User: Here are a target, a DUF4286 family protein from Chitinophagaceae, and a 76-residue minibinder.

Target: MILYNVTIKPDWDIHEAWVEWMKGEHFNDMQSTGLIKRCQLLRLLDMDESDGPTYACQYFLDGLADYQEYLDKFADDMRQRGDRLWAGKYVAFRSLMEIVN

Starting design: SEEIEISAEIEEVNGDIILRIKMRIGGQHYEAELSVERGKVTTVSFPDLQQPDKVIRFTVFLDDNDDVYVSVEVED

Here is the predicted structure of the unmutated complex.
């Protein structure tokens, strides 16, 4: 199983609205692709929060082929949806992992 | 040994400048998306969620000619 992790630090002034959007609309959109089986939102503890809180958006996929299909077919659209609302108001770091347990 | 390969693109979205950085670190592919301002150094750190004692630190500078300078460090 593949974990696509997006670590995001939204600005303090928009972070509550961003969390509600993420948990509701965006996670539903991601799961509607049929490629992302589960979504999870975590807030990181013990972080420097001077510039905002830090969250991990975790997307679970069955395999690398599903991740590649997500990139090919949906990723640009999902990025554009986020950009309409949040561009310039967060920083992000994306990484890809295999779950080995 | 740890090999770092980096490419970066700038994009302006609604008047905000977004730096998109693609990296390969230790054979792993990563992407970062940072809000930057021309003429300012921006420093951002992210934990490696699989190795919580390691931090990935970005130091970036976008000059007035749209030339991008990126430093990426992995710290214990």
């Amino acid at each position: 199983m593949i974990l696509y992790n997006v670590t995001i630090k939204p600005d303090w002034d928009i972070h509550e609205a961003w969390v509600e959007w993420m948990k509701g609309e965006h996670f539903n959109d991601m799961q509607s692709t049929g490629l992302i089986k589960r979504c999870q939102l975590l807030r990181l503890l013990d972080m420097d929060e001077s510039d905002g809180p830090t969250y991990a958006c975790q997307y679970f996929l069955d395999g690398l082929a599903d991740y590649q299909e997500y990139l090919d077919k949906f990723a640009d659209d999902m990025r554009q949806r986020g950009d309409r609302l949040w561009a310039g108001k967060y920083v992000a770091f994306r990484s890809l992992m295999e779950i080995v347990n | 040994s740890e090999e770092i390969e980096i490419s970066a693109e700038i994009e302006e979205v609604n008047g905000d400048i977004i730096l998109r950085i693609k990296m390969r670190i230790g054979g792993q592919h990563y992407e970062a998306e940072l809000s930057v301002e021309r003429g300012k150094v921006t420093t951002v750190s992210f934990p490696d969620l699989q190795q919580p004692d390691k931090v990935i630190r970005f130091t970036v500078f976008l000059d007035d000619n749209d030339d991008v300078y990126v430093s990426v460090e992995v710290e214990d």

How does the binder sit?

Reply: Every structure and outcome here is a prediction, with no measured affinity behind it. The binder's third strand pairs with a target strand, binder Glu31 and Glu33 making backbone hydrogen bonds to target Arg94 and Ala92. Binder Met23, Tyr30, Phe46, Ile56 and Phe58 gather around target Phe93, while Leu34 and Val44 cover target Val91. To one side, binder Glu11 and Arg20 face a target helix bearing Arg79 and Asp83.

User: Taking the starting design as the parent sequence, what does Leu49Met/Gln50Ser do?

Reply: In this binder loop, Leu49 touches target Asn5 and Gln50 touches target Met97. The calculation finds little difference, so the parent stays. Met49 reaches both target residues and Ser50 keeps Met97, but binder Glu11 loses its salt bridge to target Arg79. The changes may offset each other.

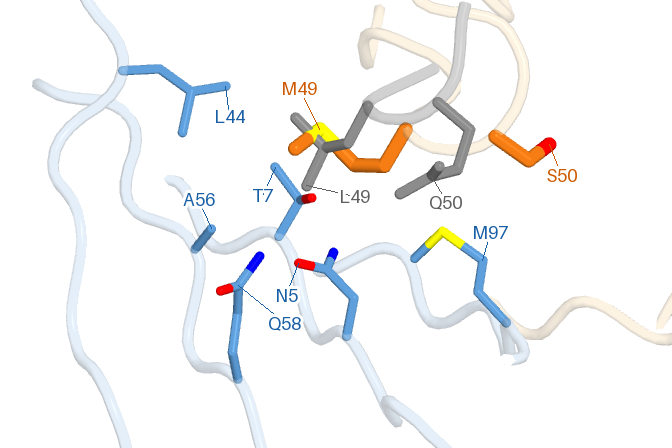
Leu49Met/Gln50Ser near target Asn5 and Met97, with old side chains gray, new ones orange and target residues blue. Only one of the repeated predictions is pictured each time, with dashes for its possible hydrogen bonds; a bond that most other predictions lack is treated as absent in the text.

User: And Ser35Tyr/Leu49Met?

Reply: Ser35, on the pairing strand, hydrogen-bonds to the backbone of target Gly88 and Tyr90; Leu49 meets target Asn5. This mutant is a far poorer predicted binder, with no reliable placement on the target. Since Met49 is tolerated beside Ser50, the bulky tyrosine is a suspect, though it is not isolated here.

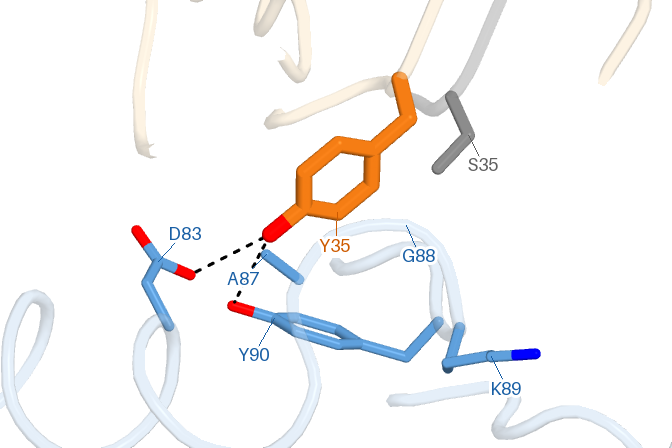
Ser35Tyr beside target Gly88, Lys89 and Tyr90.

User: What about Gln50Ser/Asp53Gly?

Reply: Gln50 rests on target Met97, and Asp53, also in a loop, has no lasting target contact. The mutant outperforms in silico and becomes the parent sequence. Ser50 still touches Met97 and Gly53 stays clear, so contacts don't explain the gain. Glycine might ease the loop's turn, but neither mutation can claim sole credit.

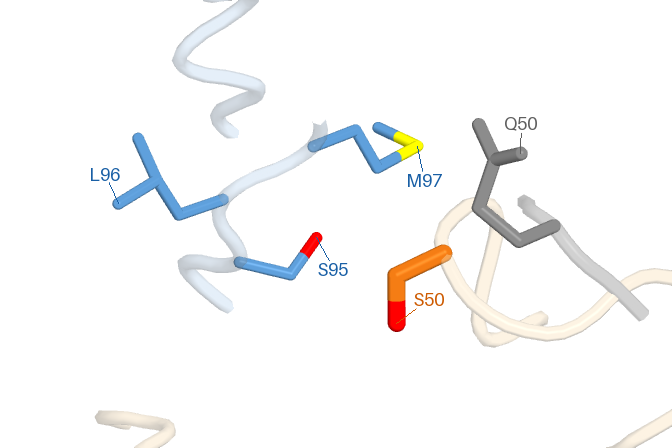
Gln50Ser near target Ser95, Leu96 and Met97, with the old binder laid onto the new pose.

User: How does Arg20Met/Leu49Arg fare?

Reply: Arg20, on the second strand, forms a salt bridge with target Asp83 while lying against the like-charged Arg79. Leu49 now only grazes target Asn5, Thr7, Ala56 and Met97. The calculation disfavors the pair. Met20 keeps the Arg79 contact without the bridge, Arg49 touches just Met97, and binder Val44 leaves target Val91. Either mutation could be responsible.

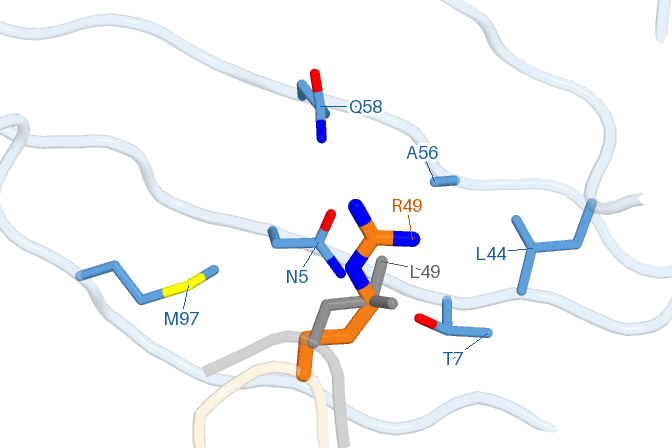
Leu49Arg near target Asn5, Thr7, Ala56 and Met97.

User: What happens with Phe46Leu/Asp48Leu?

Reply: Phe46, on the fourth strand, spans target Thr7, Val91, Ala92 and Phe93; loop residue Asp48 touches Phe93. The result is a poorer predicted binder. Both leucines reach Phe93, and Leu46 also meets Thr7 and Lys9, but it loses Val91 and Ala92. Binder Ser35 drops its hydrogen bond too. A flat ring probably covers this surface better, though Leu48 may contribute.

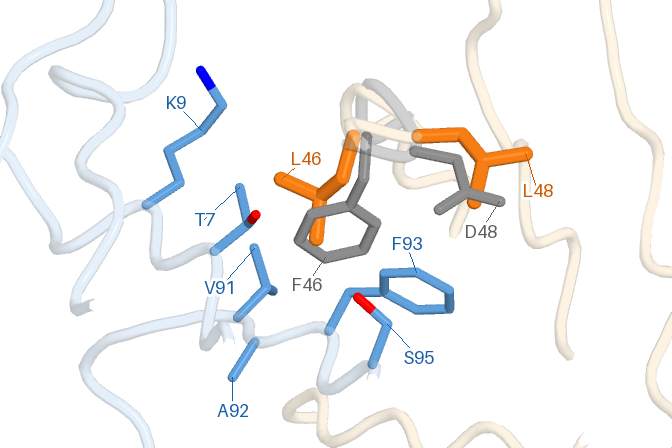
Phe46Leu/Asp48Leu near target Thr7, Val91, Ala92 and Phe93.

User: And Gln28Arg/Leu49Ile?

Reply: In this parent, third-strand Gln28 hydrogen-bonds to the backbone of target Leu96, and Leu49 makes its light contacts. The mutant underperforms in silico. Arg28 finds no steady partner, while Ile49 rests on target Met97. The missing hydrogen bond is a plausible cost, as is a differently branched side chain in the loop.

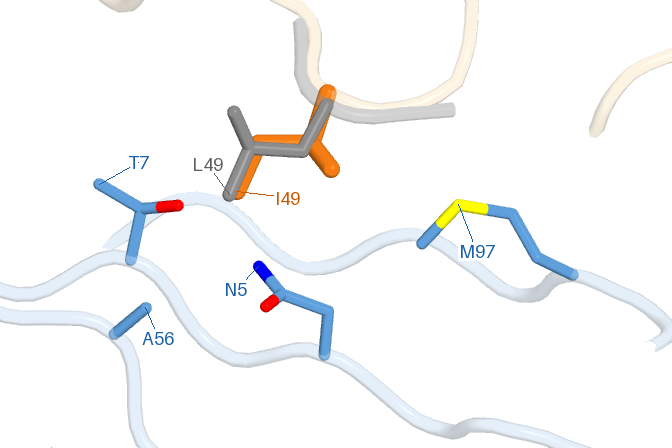
Leu49Ile near target Asn5, Thr7, Ala56 and Met97.

User: What does Ser35Tyr do alone?

Reply: Ser35 sits against target Gly88 and hydrogen-bonds to the Tyr90 backbone. The mutation is disfavored by the calculation. Tyr35 retains Gly88 but loses the bond, suggesting that in this pose the ring offers nothing to replace a small hydroxyl held close to the target's main chain.

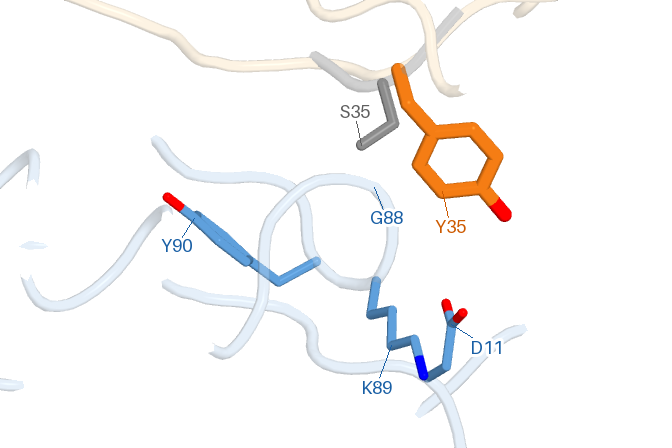
Ser35Tyr near target Asp11, Gly88 and Tyr90.

User: How about Glu33Lys/Ile56Thr?

Reply: Besides its backbone pairing, Glu33 forms a salt bridge with target Arg94 and a hydrogen bond with Tyr90, near Asp83. Ile56, on the fifth strand, touches target Phe93. This mutant underperforms badly in silico, and no trustworthy pose emerges. Lysine could repel Arg94, and threonine makes a hydrophobic patch more polar; their shares can't be separated.

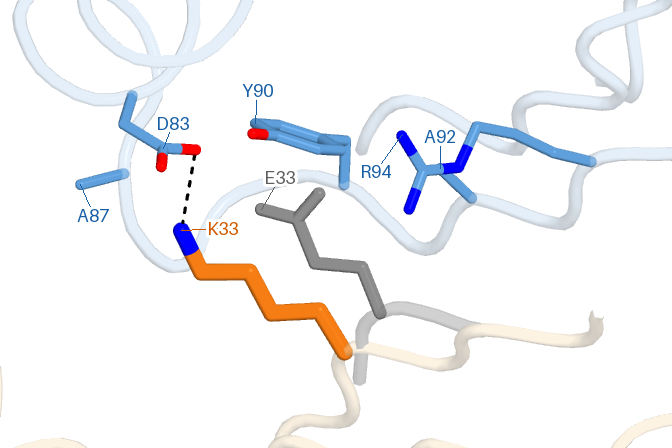
Glu33Lys near target Asp83, Tyr90, Ala92 and Arg94.

User: What about Ile18Tyr?

Reply: Ile18, on the second strand, only brushes target Ala87 and Gly88. The mutant is a poorer predicted binder. Tyr18 lies against Ala87 and Asp83 and hydrogen-bonds to the latter, so the added contacts don't account for the outcome. Perhaps the ring is awkward to accommodate.

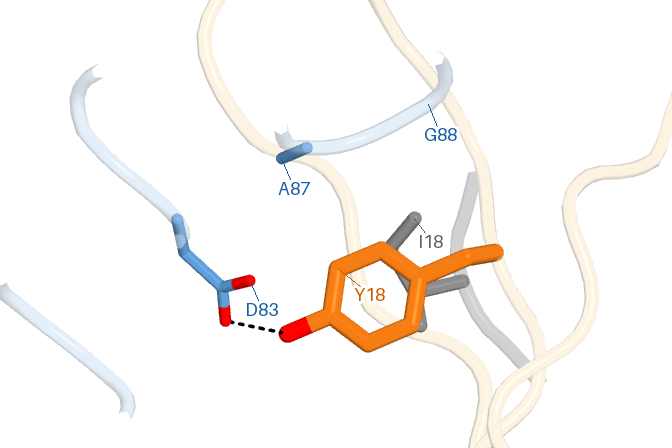
Ile18Tyr beside target Asp83, Ala87 and Gly88.

User: And Arg20Met by itself?

Reply: Arg20 has both an attraction to target Asp83 and a repulsion from Arg79. The calculation favors the mutation, which joins the parent sequence. Met20 still lies along Arg79, so relieving the repulsion apparently outweighs losing the bridge. This also points to Leu49Arg as the liability in the earlier pair.

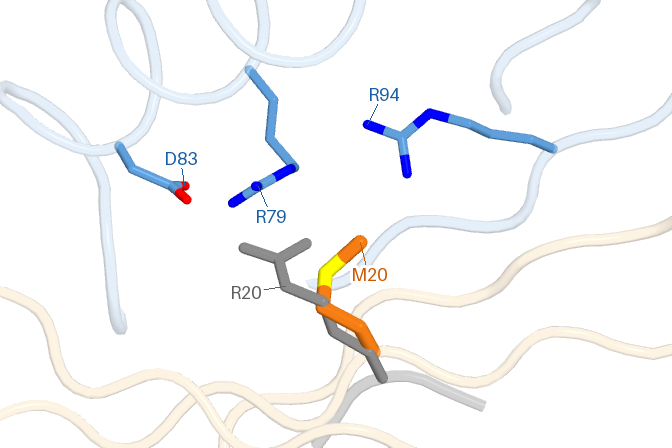
Arg20Met near target Arg79, Asp83 and Arg94.

User: What does Glu33Arg do?

Reply: Glu33 now touches target Arg79 and Arg94, forming a salt bridge with the latter, and remains near Asp83. The mutant underperforms in silico. Arg33 keeps the backbone pairing, bridges to Asp83 and hydrogen-bonds to Tyr90, but sits close to both arginines, and binder Met20 loses Arg79. The site's positive charges seem to matter more than its aspartate.

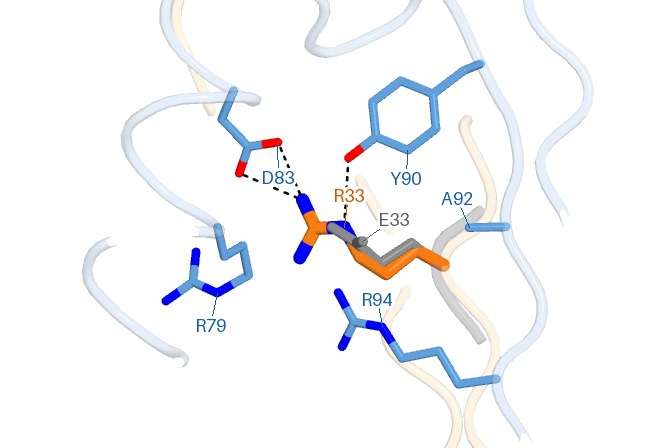
Glu33Arg among target Arg79, Asp83, Tyr90 and Arg94.

User: And Glu11Pro?

Reply: Glu11, on the first strand, makes a salt bridge with target Arg79, close to Asp83. The mutant is a much poorer predicted binder. Pro11 has no stable target contact. Proline also lacks the backbone NH used in sheet hydrogen bonds, so the damage may extend to the binder's fold.

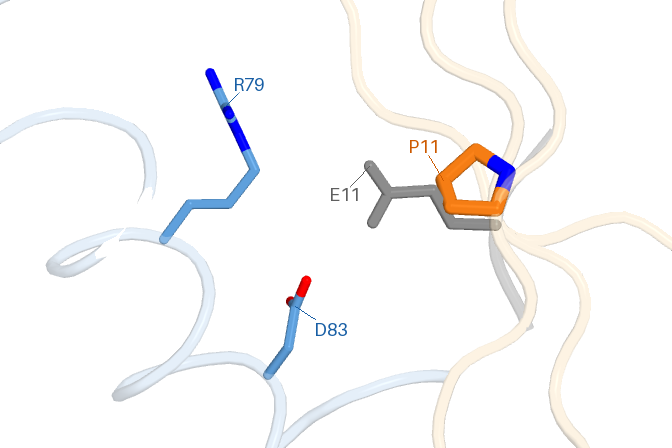
Glu11Pro near target Arg79 and Asp83.

User: How does Ser35Tyr/Leu49Met fare on the current parent?

Reply: Ser35 holds target Gly88 and the Tyr90 backbone, while Leu49 skims target Asn5, Met97 and their neighbors. The calculation strongly disfavors it. Tyr35 keeps only Gly88, and Met49 settles on Asn5 and Met97. The lost hydrogen bond may contribute, but the contacts don't explain so large a drop.

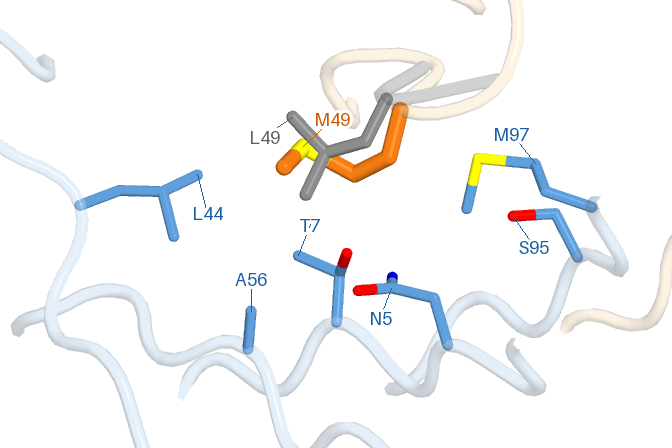
Leu49Met near target Asn5, Thr7 and Met97.

User: What about Met20Arg/Val55Phe?

Reply: Met20 lies on target Arg79; fifth-strand Val55 makes no regular target contact. The pair underperforms in silico. Arg20 restores both the Asp83 bridge and the Arg79 repulsion. Phe55 reaches target Met47, while binder Asp48 loses target Phe93. Undoing a favorable mutation probably costs something, and the effect of Phe55 is unresolved.

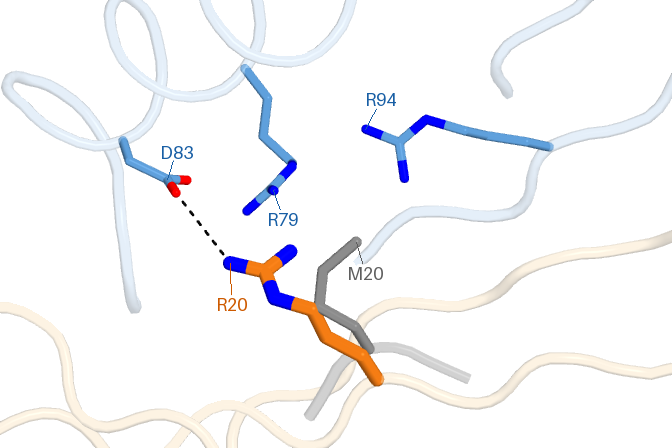
Met20Arg near target Arg79, Asp83 and Arg94.

User: And Met23Ala/Leu49Met?

Reply: Second-strand Met23 just reaches target Phe93, and Leu49 has its glancing contacts around target Asn5. This is a far poorer predicted binder. Ala23 touches nothing steadily on the target, and Met49 meets Asn5 and Met97. Binder Tyr30 loses target Ser95, and Asp48 loses Phe93. Met23 may brace its neighbors, though it isn't changed alone.

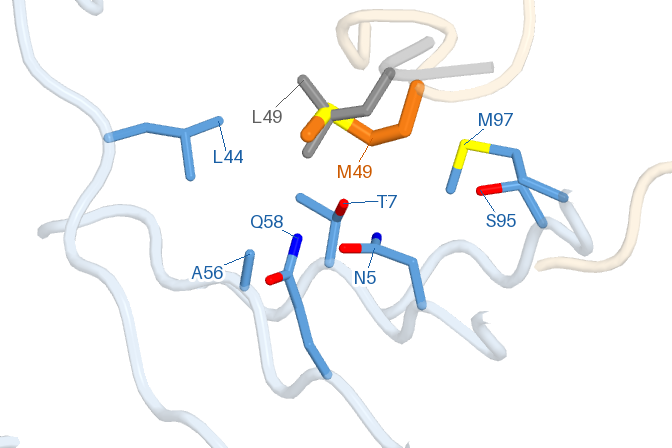
Leu49Met near target Asn5, Ser95 and Met97.

User: What happens with Asp16Ala/Glu75Leu?

Reply: Asp16, on the second strand, lies against the target loop at Ala87 and Gly88. Glu75, on the sixth, is out of steady contact. The mutant outperforms by a wide margin in silico and becomes the parent sequence. Ala16 touches Ala87, and Leu75 stays off the target. Binder Gln28 regains its bond to target Leu96, and Glu33 adds a salt bridge to target Arg79. Alanine may suit the uncharged loop, or leucine may steady the binder's sheet; the credit can't be divided.

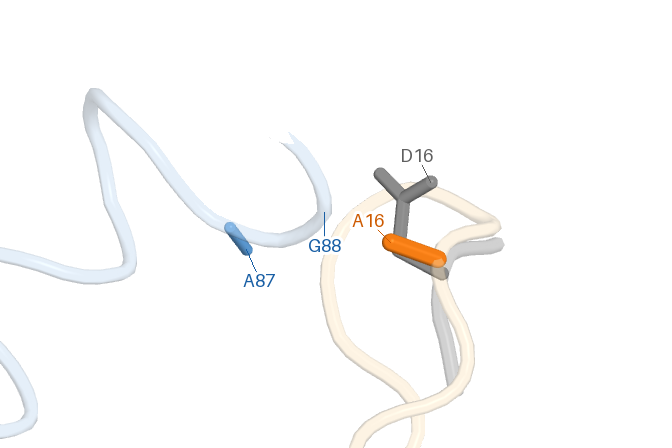
Asp16Ala beside target Ala87 and Gly88.

User: How about Pro47Leu/Phe58Leu?

Reply: Pro47, on the fourth strand, touches target Met47, and Phe58, on the fifth, meets target Phe93. The calculation heavily disfavors this mutant. Leu47 only grazes Phe93 and Leu58 loses contact. Farther off, binder Ala16 leaves target Ala87, Glu33 loses its Arg79 bridge, and Ser35 its hydrogen bond. Removing a rigid proline and an aromatic ring together may shift the whole binder.

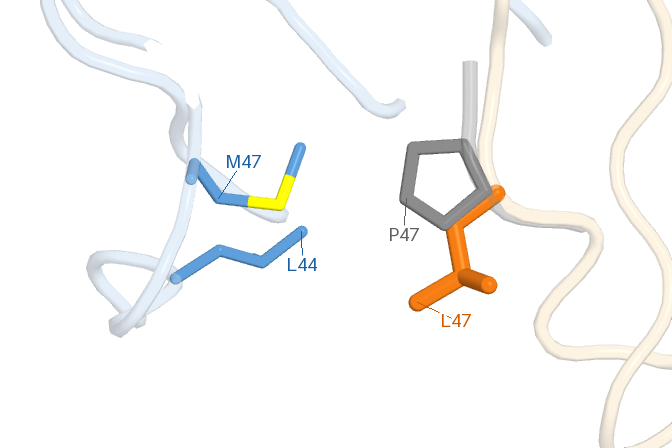
Pro47Leu near target Leu44 and Met47.

User: And Met20Arg/Ser35Tyr?

Reply: Met20 rests on target Arg79, and Ser35 on Gly88, bonded to the Tyr90 backbone. The mutant comes out about level in silico, so the parent stays. Arg20 again bridges to Asp83 beside Arg79. Tyr35 now hydrogen-bonds to target Asp11 and spreads across Gly88, Lys89, Tyr90 and Val91, while binder Ala16 loses Ala87 and Glu33 loses Arg79. The ring's broader fit may offset those losses, so its cost seems to depend on context.

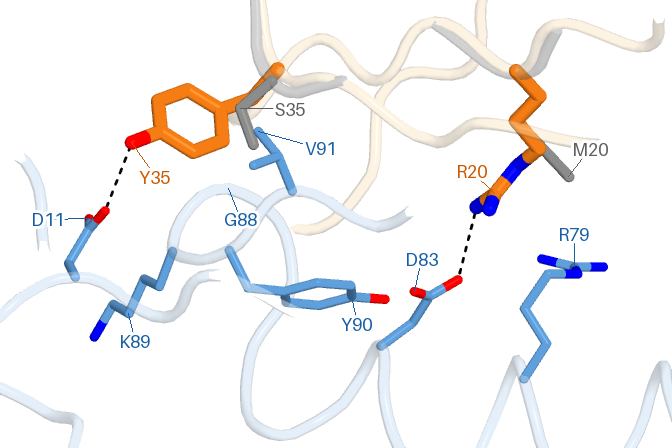
Met20Arg/Ser35Tyr near target Asp11, Arg79, Asp83 and Tyr90.

User: Which design is best overall?

Reply: The one carrying Asp16Ala/Arg20Met/Gln50Ser/Asp53Gly/Glu75Leu. It is a far better predicted binder than the start, with a confidently modelled interface.

Its sequence: SEEIEISAEIEEVNGAIILMIKMRIGGQHYEAELSVERGKVTTVSFPDLSQPGKVIRFTVFLDDNDDVYVSVEVLD

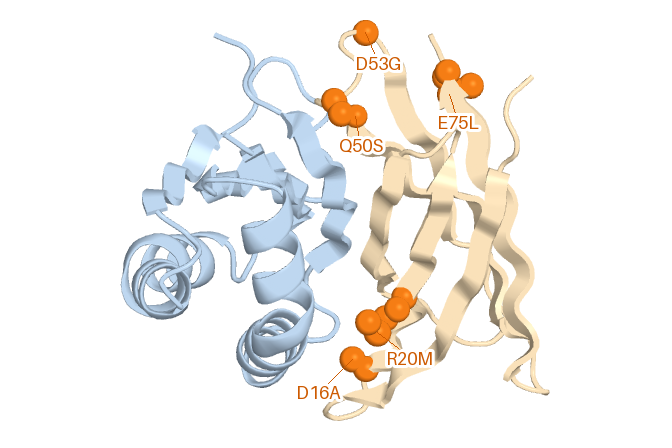
The whole final complex, target pale blue and binder pale orange, with side chains that differ from the start as orange spheres.

User: What does this target want from a binder?

Reply: The predictions favor a strand paired with target Ala92 and Arg94, backed by hydrophobic cover for Val91 and Phe93. Binder Leu34, Val44, Tyr30, Phe46, Ile56 and Phe58 supply that cover. Mutants shrinking Met23, Phe46, Ile56 or Phe58 all fare worse, though each carries a second mutation.

Facing target Arg79 and Arg94, they favor glutamate at binder positions 11 and 33 and neutral methionine at 20. Near the target's Ala87 loop, small side chains do well: serine at 35 for its hydrogen bond, and alanine at 16, seen only together with Leu75. Gln28, Pro47 and Leu49 are reasonable to keep.

The calculation argues against positive charge at 33, arginine at 49, proline at 11 and tyrosine at 18, while mutants with tyrosine at 35 at best break even. An extra contact or salt bridge does not by itself make a better predicted binder.